# Designing an antibody Fv against a prophage CP4-57 regulatory protein

The binder covers a lysine-rich patch of helices, loops and short strands on a bacterial protein, the prophage CP4-57 regulatory protein. A tryptophan lies within the patch, and an acidic loop borders it. All structures and binding effects described here come from prediction, and none has been measured.

Target sequence: MHAPSALPETGFLRLKQIIGDPDANPPVPPLVPVKKSTWWKGCANGTYPEPVKIGPRATAWRVEDIRAFIEKCGRAAA

Starting Fv: VH: QVQLVQSGAEVRKPGASVKVSCKASGDISDDLPISWVRQAPGQGLEWMGGIIPIADLTNYAQAFQGRVTITANESTSTAYMELSSLRSEDTAIYYCARESDYGDAFAYWGAGTLVTVSS VL: DIQMTQSPSTLSASIGDRVTITCRASEGIGNDLAWYQQKPGKAPKLLIYKASKLKSGAPSRFSGSGSGTDFTLTISSLQPDDFATYYCQQDYDLPKTFGGGTKLEIK

Modelled complex:
């Protein structure tokens, strides 16, 4: 996990970059502050973006999809 | 309280396959990863692979790639591990283990299923 | 694959002793390290996760420390219930891998 506060325009995010990891060193702040089980349930039911495999044992999310989700949540709350 | 209940002991001949089940009960989410870990007699613990049931995402250790298939049935909260082309060195206790929402360690374990491979 | 080297393989100790078990990862794993206790005929039981966090319900005499590649499990005052085999495990990357185990025996 990298430390920058801003998301790049493209690329991939791993699970702990999205939901955070408060026990990591340094701690990883969440982009979407939900539990691991909540995140997976949301991915399966369409609430959250679907993952992609970026390797045989590596699952990730496109930055573009995460950014779009966060923006949608901001508009709904406003 | 989470309980993982595994199917009973199995005996197989070399070359056969075995399928072990692991049913979750209690206050547990089917969205959390389930892994299979085996332990041969007098030996340590060996991760075989796992599945995220709701996403049907599987990962296998290289040593078992091509021989192990891990599946899940969400409606019954049951995971399965099938190991094919059995050899005598596959004699082991096979555990299912499940992560919690708090870290990636195995917080919950089944009691294990003994699989004996002998001619 | 990340190899986990655990030492010693066997440790003899007396009730009341302070016991230290070590675990080394072949590459950096941050604090993604767990410790398990296993008694004969039983499934492993989680004691420590994230290198140093005590699992709810585990005795406070157990503690974990370390980060990166070098990790330690400490039992501050050994009790009869603590005679078991202990395993470290990295959960940083797949495949998840375990140390070879440390069998803690009565002296």
């Amino acid at each position: 996990m990298h430390a920058p506060s801003a998301l790049p325009e493209t690329g991939f995010l791993r699970l702990k970059q999205i939901i955070g990891d408060p026990d990591a060193n340094p701690p990883v702040p969440p982009l979407v502050p939900v539990k691991k089980s909540t995140w997976w349930k949301g991915c399966a039911n369409g609430t959250y973006p679907e993952p992609v495999k970026i390797g045989p044992r590596a699952t990730a999310w496109r930055v573009e999809d995460i950014r779009a989700f966060i923006e949608k949540c901001g508009r709904a709350a406003a | 309280q989470v309980q993982l209940v595994q199917s009973g002991a199995e005996v197989r001949k070399p070359g056969a396959s075995v399928k072990v089940s692991c049913k979750a009960s209690g206050d547990i989410s089917d969205d959390l990863p389930i892994s299979w870990v085996r332990q041969a007699p007098g030996q340590g613990l060996e991760w075989m692979g796992g599945i995220i049931p709701i996403a049907d995402l599987t990962n296998y250790a290289q040593a078992f790639q091509g021989r192990v298939t891990i599946t899940a049935n969400e409606s019954t909260s049951t995971a399965y591990m099938e190991l094919s082309s059995l050899r005598s060195e596959d004699t082991a206790i096979y555990y299912c283990a499940r992560e919690s929402d708090y870290g990636d360690a195995f917080a919950y374990w089944g009691a294990g299923t003994l699989v004996t491979v002998s001619s | 694959d990340i190899q986990m080297t655990q030492s010693p393989s066997t440790l003899s100790a007396s009730i009341g002793d302070r016991v230290t078990i070590t675990c080394r990862a072949s590459e950096g794993i941050g604090n993604d390290l767990a410790w398990y206790q296993q008694k004969p005929g039983k499934a492993p039981k989680l004691l420590i996760y994230k290198a140093s966090k005590l699992k709810s319900g585990a005795p406070s005499r157990f503690s974990g420390s370390g980060s990166g590649t070098d990790f330690t499990l400490t039992i501050s005052s050994l009790q009869p219930d603590d005679f078991a085999t202990y395993y470290c495990q990295q959960d940083y990357d797949l495949p998840k891998t375990f140390g070879g185990g440390t069998k803690l025996e009565i002296k």

Binder residues carry H: for the heavy chain or L: for the light chain, and target residues have no prefix. Numbering is sequential along each chain.

At the start, CDR-H1 lies against the target helix around S37, and CDR-H2 meets W40 and the strand bearing K53. CDR-H3 surrounds K36, while the light chain reaches D21, D23 and R57. Each step mutates the template, meaning the best design so far, and is compared with it.

## 1. H:I54->F

H:I54, in CDR-H2, rests against the helical residues K41 and A44. The H:I54->F variant is predicted to lose a great deal of affinity. The phenylalanine's contacts are unknown because the complex cannot be modelled reliably, but a rigid ring may need more room than the helix surface allows.

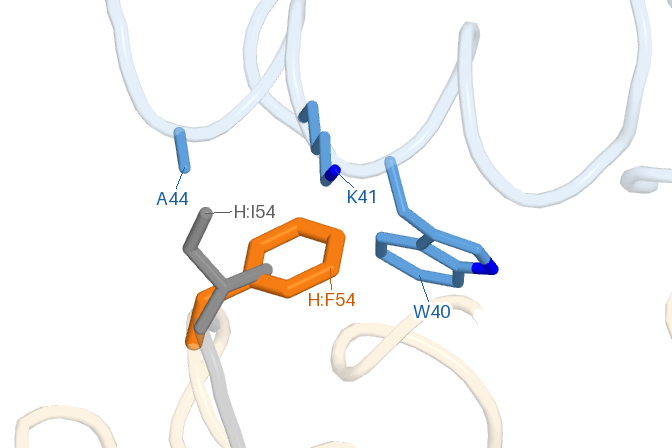
H:I54->F beside W40, K41 and A44, with the old side chain in gray, the new one in orange and target residues in blue. Only one of the repeated predictions is pictured each time, with dashes for its possible hydrogen bonds; the description keeps to bonds found in a majority of the models.

## 2. H:N59->D, L:N31->D and L:L94->Y

H:N59 grazes K53, P56 and R57, L:N31 hydrogen-bonds to the D23 backbone, and L:L94 lies against R57. In this variant, predicted recognition of the target is poorer than in the template. Its placement is uncertain. An aspartate at L:31 could be repelled by D23, though any of the mutations might be responsible.

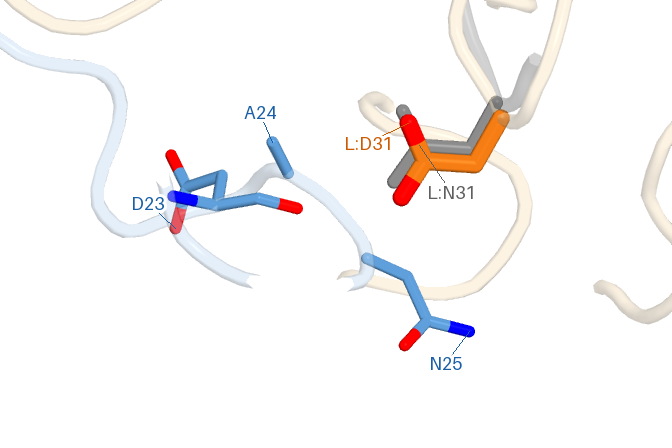
L:N31->D with target residues D23, A24 and N25.

## 3. H:S100->R and H:G103->D

Both CDR-H3 residues hydrogen-bond to K36 through their backbones. Swapped into the template, the pair severely impairs computed binding, and no dependable arrangement emerges. Backbone bonds rely on loop shape, which replacing a flexible glycine or a small serine could distort.

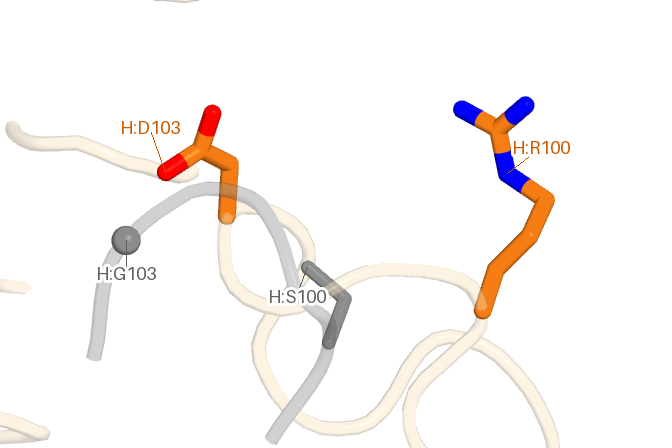
H:G103->D and H:S100->R, with no target residue near enough to be drawn.

## 4. H:S100->R, H:Y102->H and L:N31->G

H:S100 makes its backbone bond to K36, H:Y102 brushes K35, and L:N31 bonds to the D23 backbone. The variant shows much poorer predicted binding, with unresolved contacts. It shares H:S100->R with step 3, so added positive charge in a loop facing lysines is a suspect, although that mutation is not isolated.

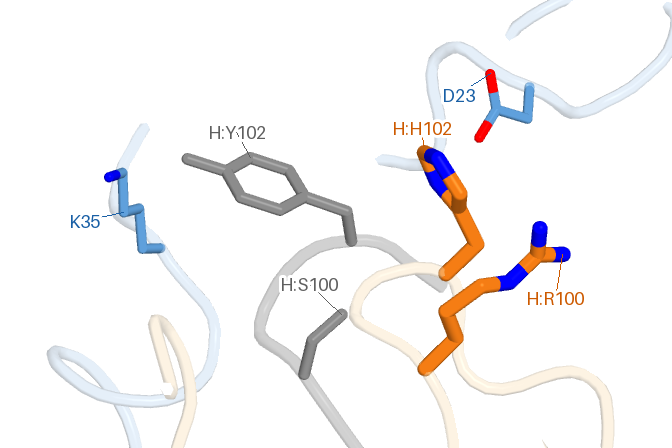
H:Y102->H and H:S100->R with target residues D23 and K35.

## 5. H:L32->I and H:T58->S

H:L32, in CDR-H1, sits against K36 and S37, and the H:T58 backbone bonds to K53. This variant is expected to lose affinity heavily. No trustworthy model of the complex results, and the old contacts do not explain why such conservative mutations cost so much.

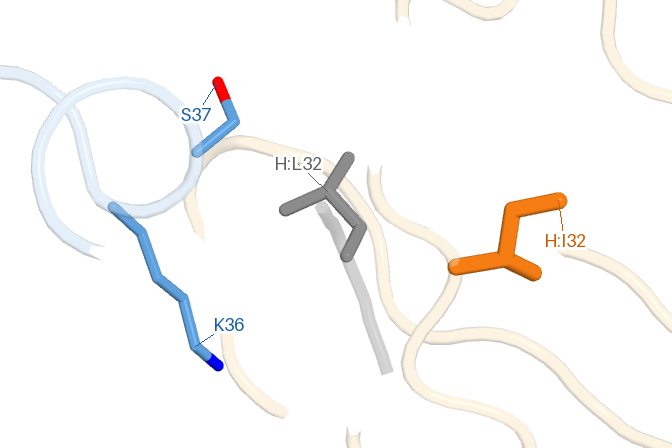
H:L32->I with target residues K36 and S37.

## 6. H:L32->D, H:L57->I and L:L94->E

These leucines all provide packing: H:L32 against K36 and S37, H:L57 against W40, and L:L94 against R57. With the mutations, computed recognition falls below that of the template, and the binding mode is unclear. Acids may seem natural partners for lysine and arginine, but the long hydrocarbon stems of those residues can also favor nonpolar neighbors.

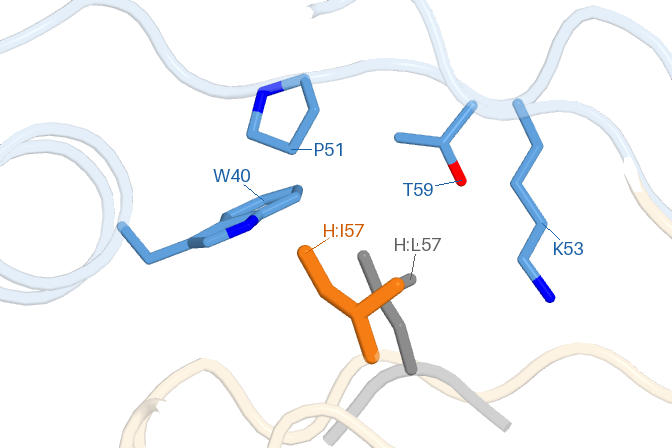
H:L57->I with target residues W40, P51, K53 and T59.

## 7. H:T58->R, H:E99->Y and H:Y102->E

H:T58 has a backbone bond to K53, H:E99 forms a salt bridge with K36, and H:Y102 only skims K35. Introduced together, the mutations are predicted to impair binding greatly. The new contacts cannot be established. Tyrosine cannot replace the charge pairing with K36, and arginine adds positive charge near K53, so either could contribute.

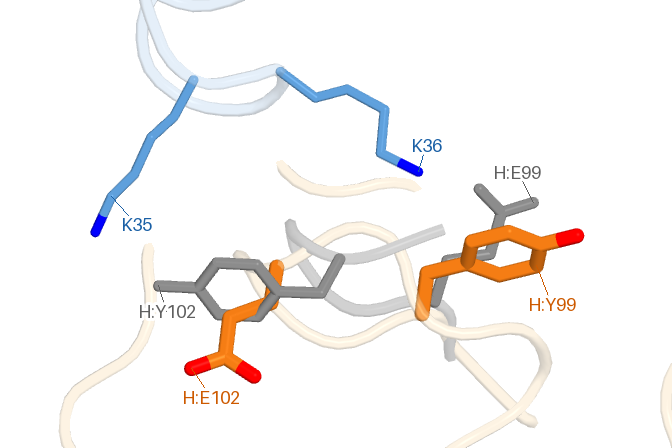
H:E99->Y and H:Y102->E with K35 and K36, the variant overlaid on the earlier design's pose.

## 8. H:D31->L, H:L32->I and H:I52->E

H:D31 touches S37 and K41, H:L32 touches K36 and S37, and H:I52 leans on W40. The variant shows far weaker computed binding and no well-defined position on the target. Burying a carboxylate against tryptophan is probably costly, although H:L32->I, shared with step 5, is also a candidate.

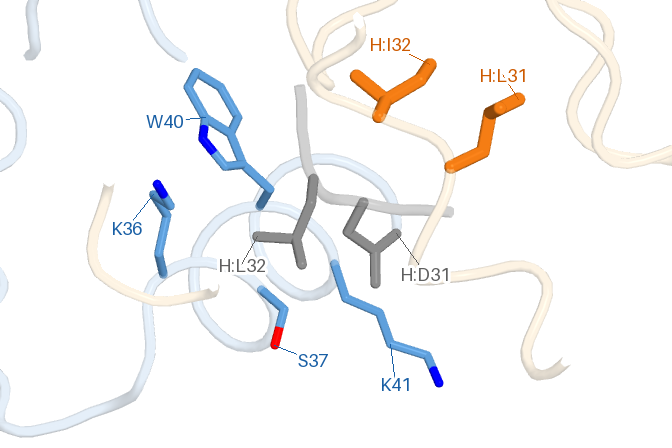
H:D31->L and H:L32->I with K36, S37, W40 and K41, the variant overlaid on the earlier design's pose.

## 9. H:L32->R, H:D104->E and L:L94->F

H:L32 contacts K36 and S37, H:D104 forms salt bridges with K16 and K36, and L:L94 contacts R57. The variant suffers a large predicted loss of affinity, and its geometry is uncertain. Arginine may repel K36, while the longer glutamate may misalign the bridges despite keeping the charge.

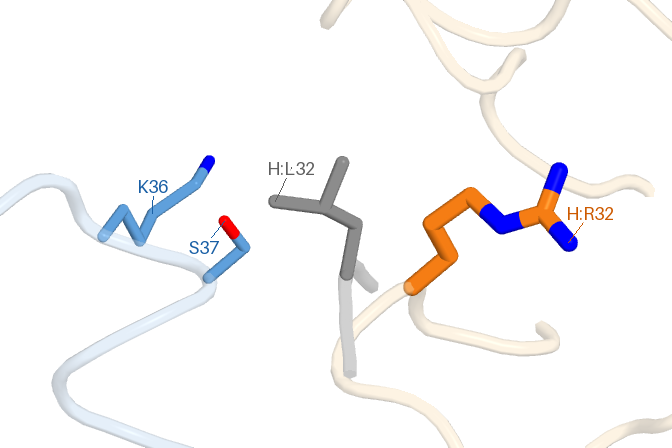
H:L32->R with target residues K36 and S37.

## 10. H:I54->M

The isoleucine against K41 and A44 now becomes methionine. Predicted recognition is far poorer than in the template, again without a reliable complex. Taken with step 1, this suggests that hydrophobicity is not enough here and that the site needs a compact side chain.

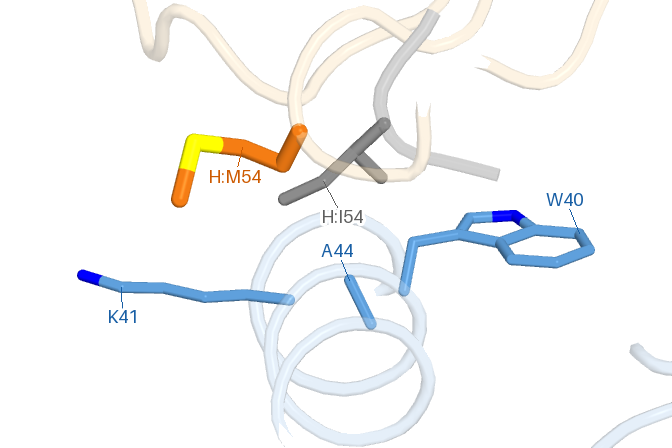
H:I54->M with target residues W40, K41 and A44.

## 11. H:N59->D

H:N59, in CDR-H2, has only glancing contact with K53, P56 and R57. Swapped into the template, H:N59->D greatly boosts predicted binding and is carried forward.

The aspartate forms a salt bridge with K53 and lies against R57. It is nearly the same shape as asparagine, so the gain probably comes from placing negative charge between basic residues. The same mutation was present in step 2, where the light-chain mutations apparently masked its benefit.

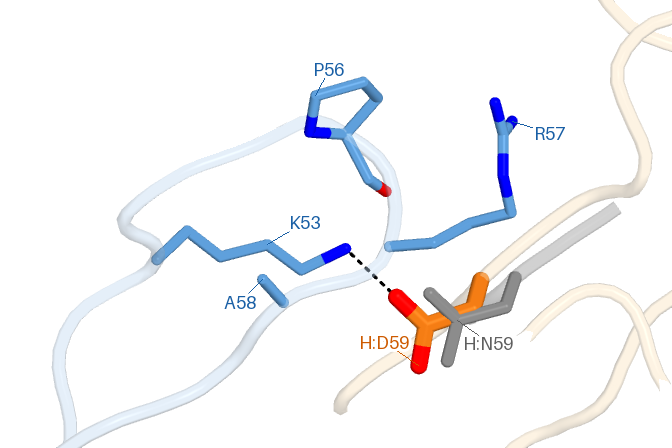
H:N59->D with target residues K53, P56, R57 and A58.

## 12. H:D31->F and L:L94->K

H:D31 rests on S37 and K41, and L:L94 on R57. The variant shows poorer predicted binding, so the template stays.

Both new side chains keep those partners, but H:I54 loses contact with K41. Repulsion between the new lysine and R57 is plausible, though this step cannot separate the mutations.

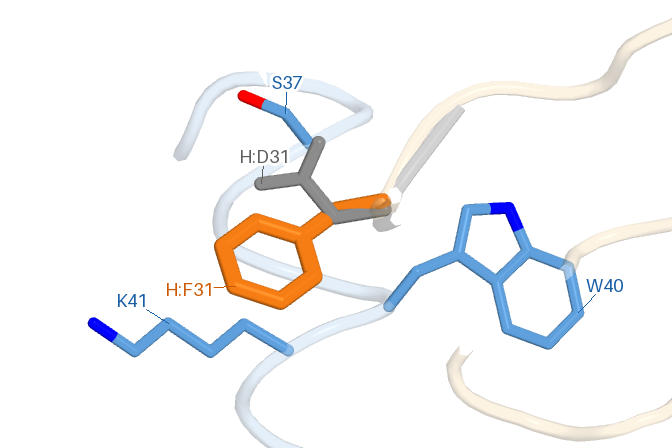
H:D31->F with target residues S37, W40 and K41.

## 13. H:I52->V and H:A55->M

In the template, both of these CDR-H2 residues touch W40. The variant gains predicted affinity and becomes the template.

H:V52 stays on W40, while H:M55 extends across W40, C43, A44 and P51. The flexible methionine probably covers nonpolar surface that alanine cannot reach, although the valine may share the credit.

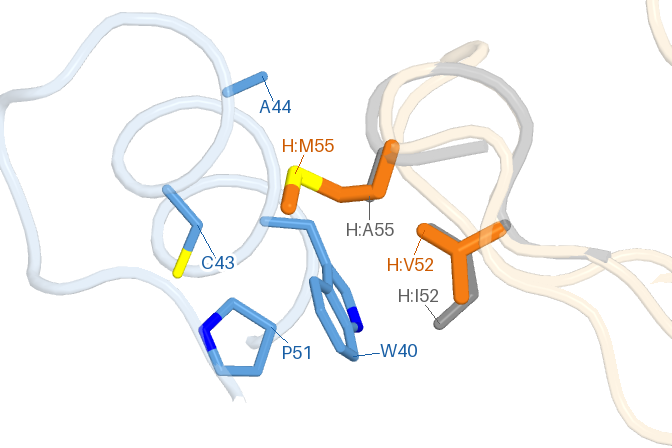
H:A55->M and H:I52->V with target residues W40, C43, A44 and P51.

## 14. H:D30->N, H:D31->F and H:I54->V

H:D30 has no persistent target contact, H:D31 meets S37 and K41, and H:I54 now touches W40, K41 and A44. Computed recognition improves over the template, and all of these mutations are kept.

H:N30 still makes no lasting contact, H:F31 lies on S37 and K41, and H:V54 retains only A44. Nearby, H:I28 gains contact with S37. Valine fits the idea that H:54 needs a compact residue, and it may leave room for the phenylalanine. Since H:D31->F also appears in the weaker variant of step 12, its individual value is unsettled.

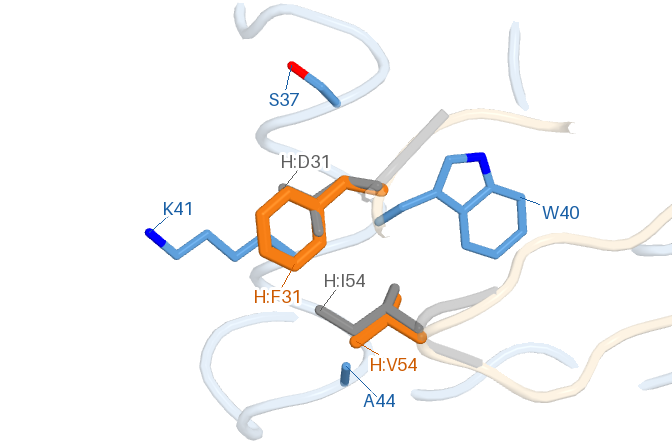
H:D31->F and H:I54->V with target residues S37, W40, K41 and A44.

## 15. H:M55->A, H:D59->N and L:L94->E

H:M55 covers W40, C43, A44 and P51, H:D59 pairs with K53 and touches R57, and L:L94 also touches R57. Placed in the template, these mutations sharply impair predicted binding and are dropped.

H:A55 makes no consistent contact, H:N59 merely grazes P56 and R57, and L:E94 only brushes R57, without a salt bridge. H:V54 picks up W40, but H:I28 loses S37 and H:L57 loses T59. Giving up both the K53 bridge and the methionine's packing probably explains much of the decline.

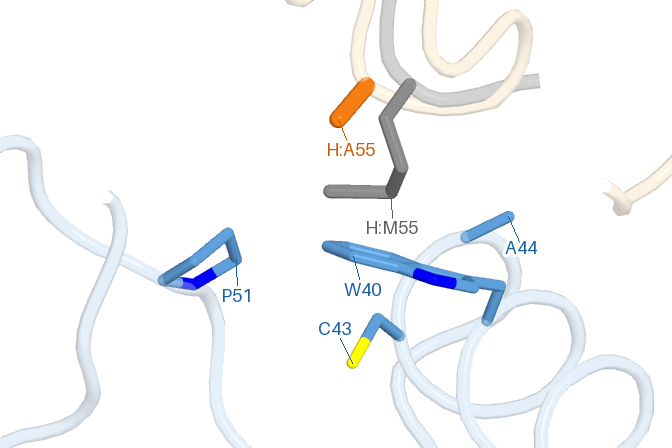
H:M55->A with target residues W40, C43, A44 and P51.

## The resulting design

The best design is the template from step 14, carrying H:D30->N, H:D31->F, H:I52->V, H:I54->V, H:A55->M and H:N59->D. It is predicted to bind far better than the starting Fv, with a confidently modelled interface.

Final Fv: VH: QVQLVQSGAEVRKPGASVKVSCKASGDISNFLPISWVRQAPGQGLEWMGGIVPVMDLTDYAQAFQGRVTITANESTSTAYMELSSLRSEDTAIYYCARESDYGDAFAYWGAGTLVTVSS VL: DIQMTQSPSTLSASIGDRVTITCRASEGIGNDLAWYQQKPGKAPKLLIYKASKLKSGAPSRFSGSGSGTDFTLTISSLQPDDFATYYCQQDYDLPKTFGGGTKLEIK

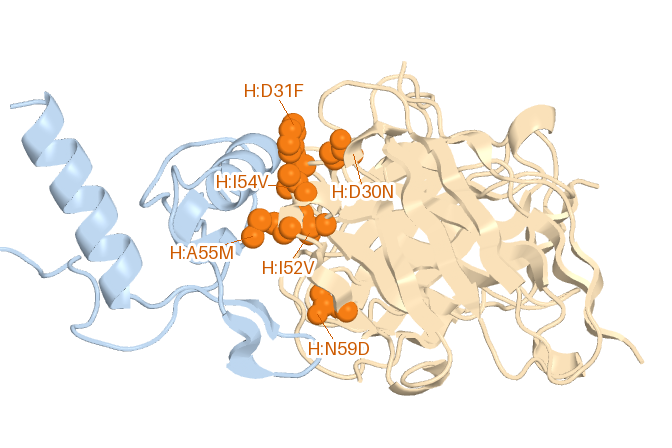
The whole final complex, with the target in pale blue, the binder in pale orange and side chains that differ from the start as orange spheres.

## What this target wants

The predictions favor acids placed precisely against the target's lysines. The clearest case is H:D59 at K53. H:E99 and H:D104 pair with K36, and H:D104 also with K16, while H:S100, H:D101 and H:G103 complete the CDR-H3 hydrogen-bond network. At the acidic loop the charges reverse, with L:K50 pairing with D21 and L:K53 with D23.

Around W40, the predictions favor nonpolar side chains of suitable size: a long methionine at H:55, compact valines at H:52 and H:54, and leucine at H:57. H:I28, H:F31 and H:L32 cover the helix near S37.

The clearest thing to avoid is a long or bulky residue at H:54. The predictions also lean against altering CDR-H3, replacing H:L32 or L:L94, burying charge against W40, and adding like charges beside K36, R57 or D23. These cautions are less certain, because each rests on mutations made in combination.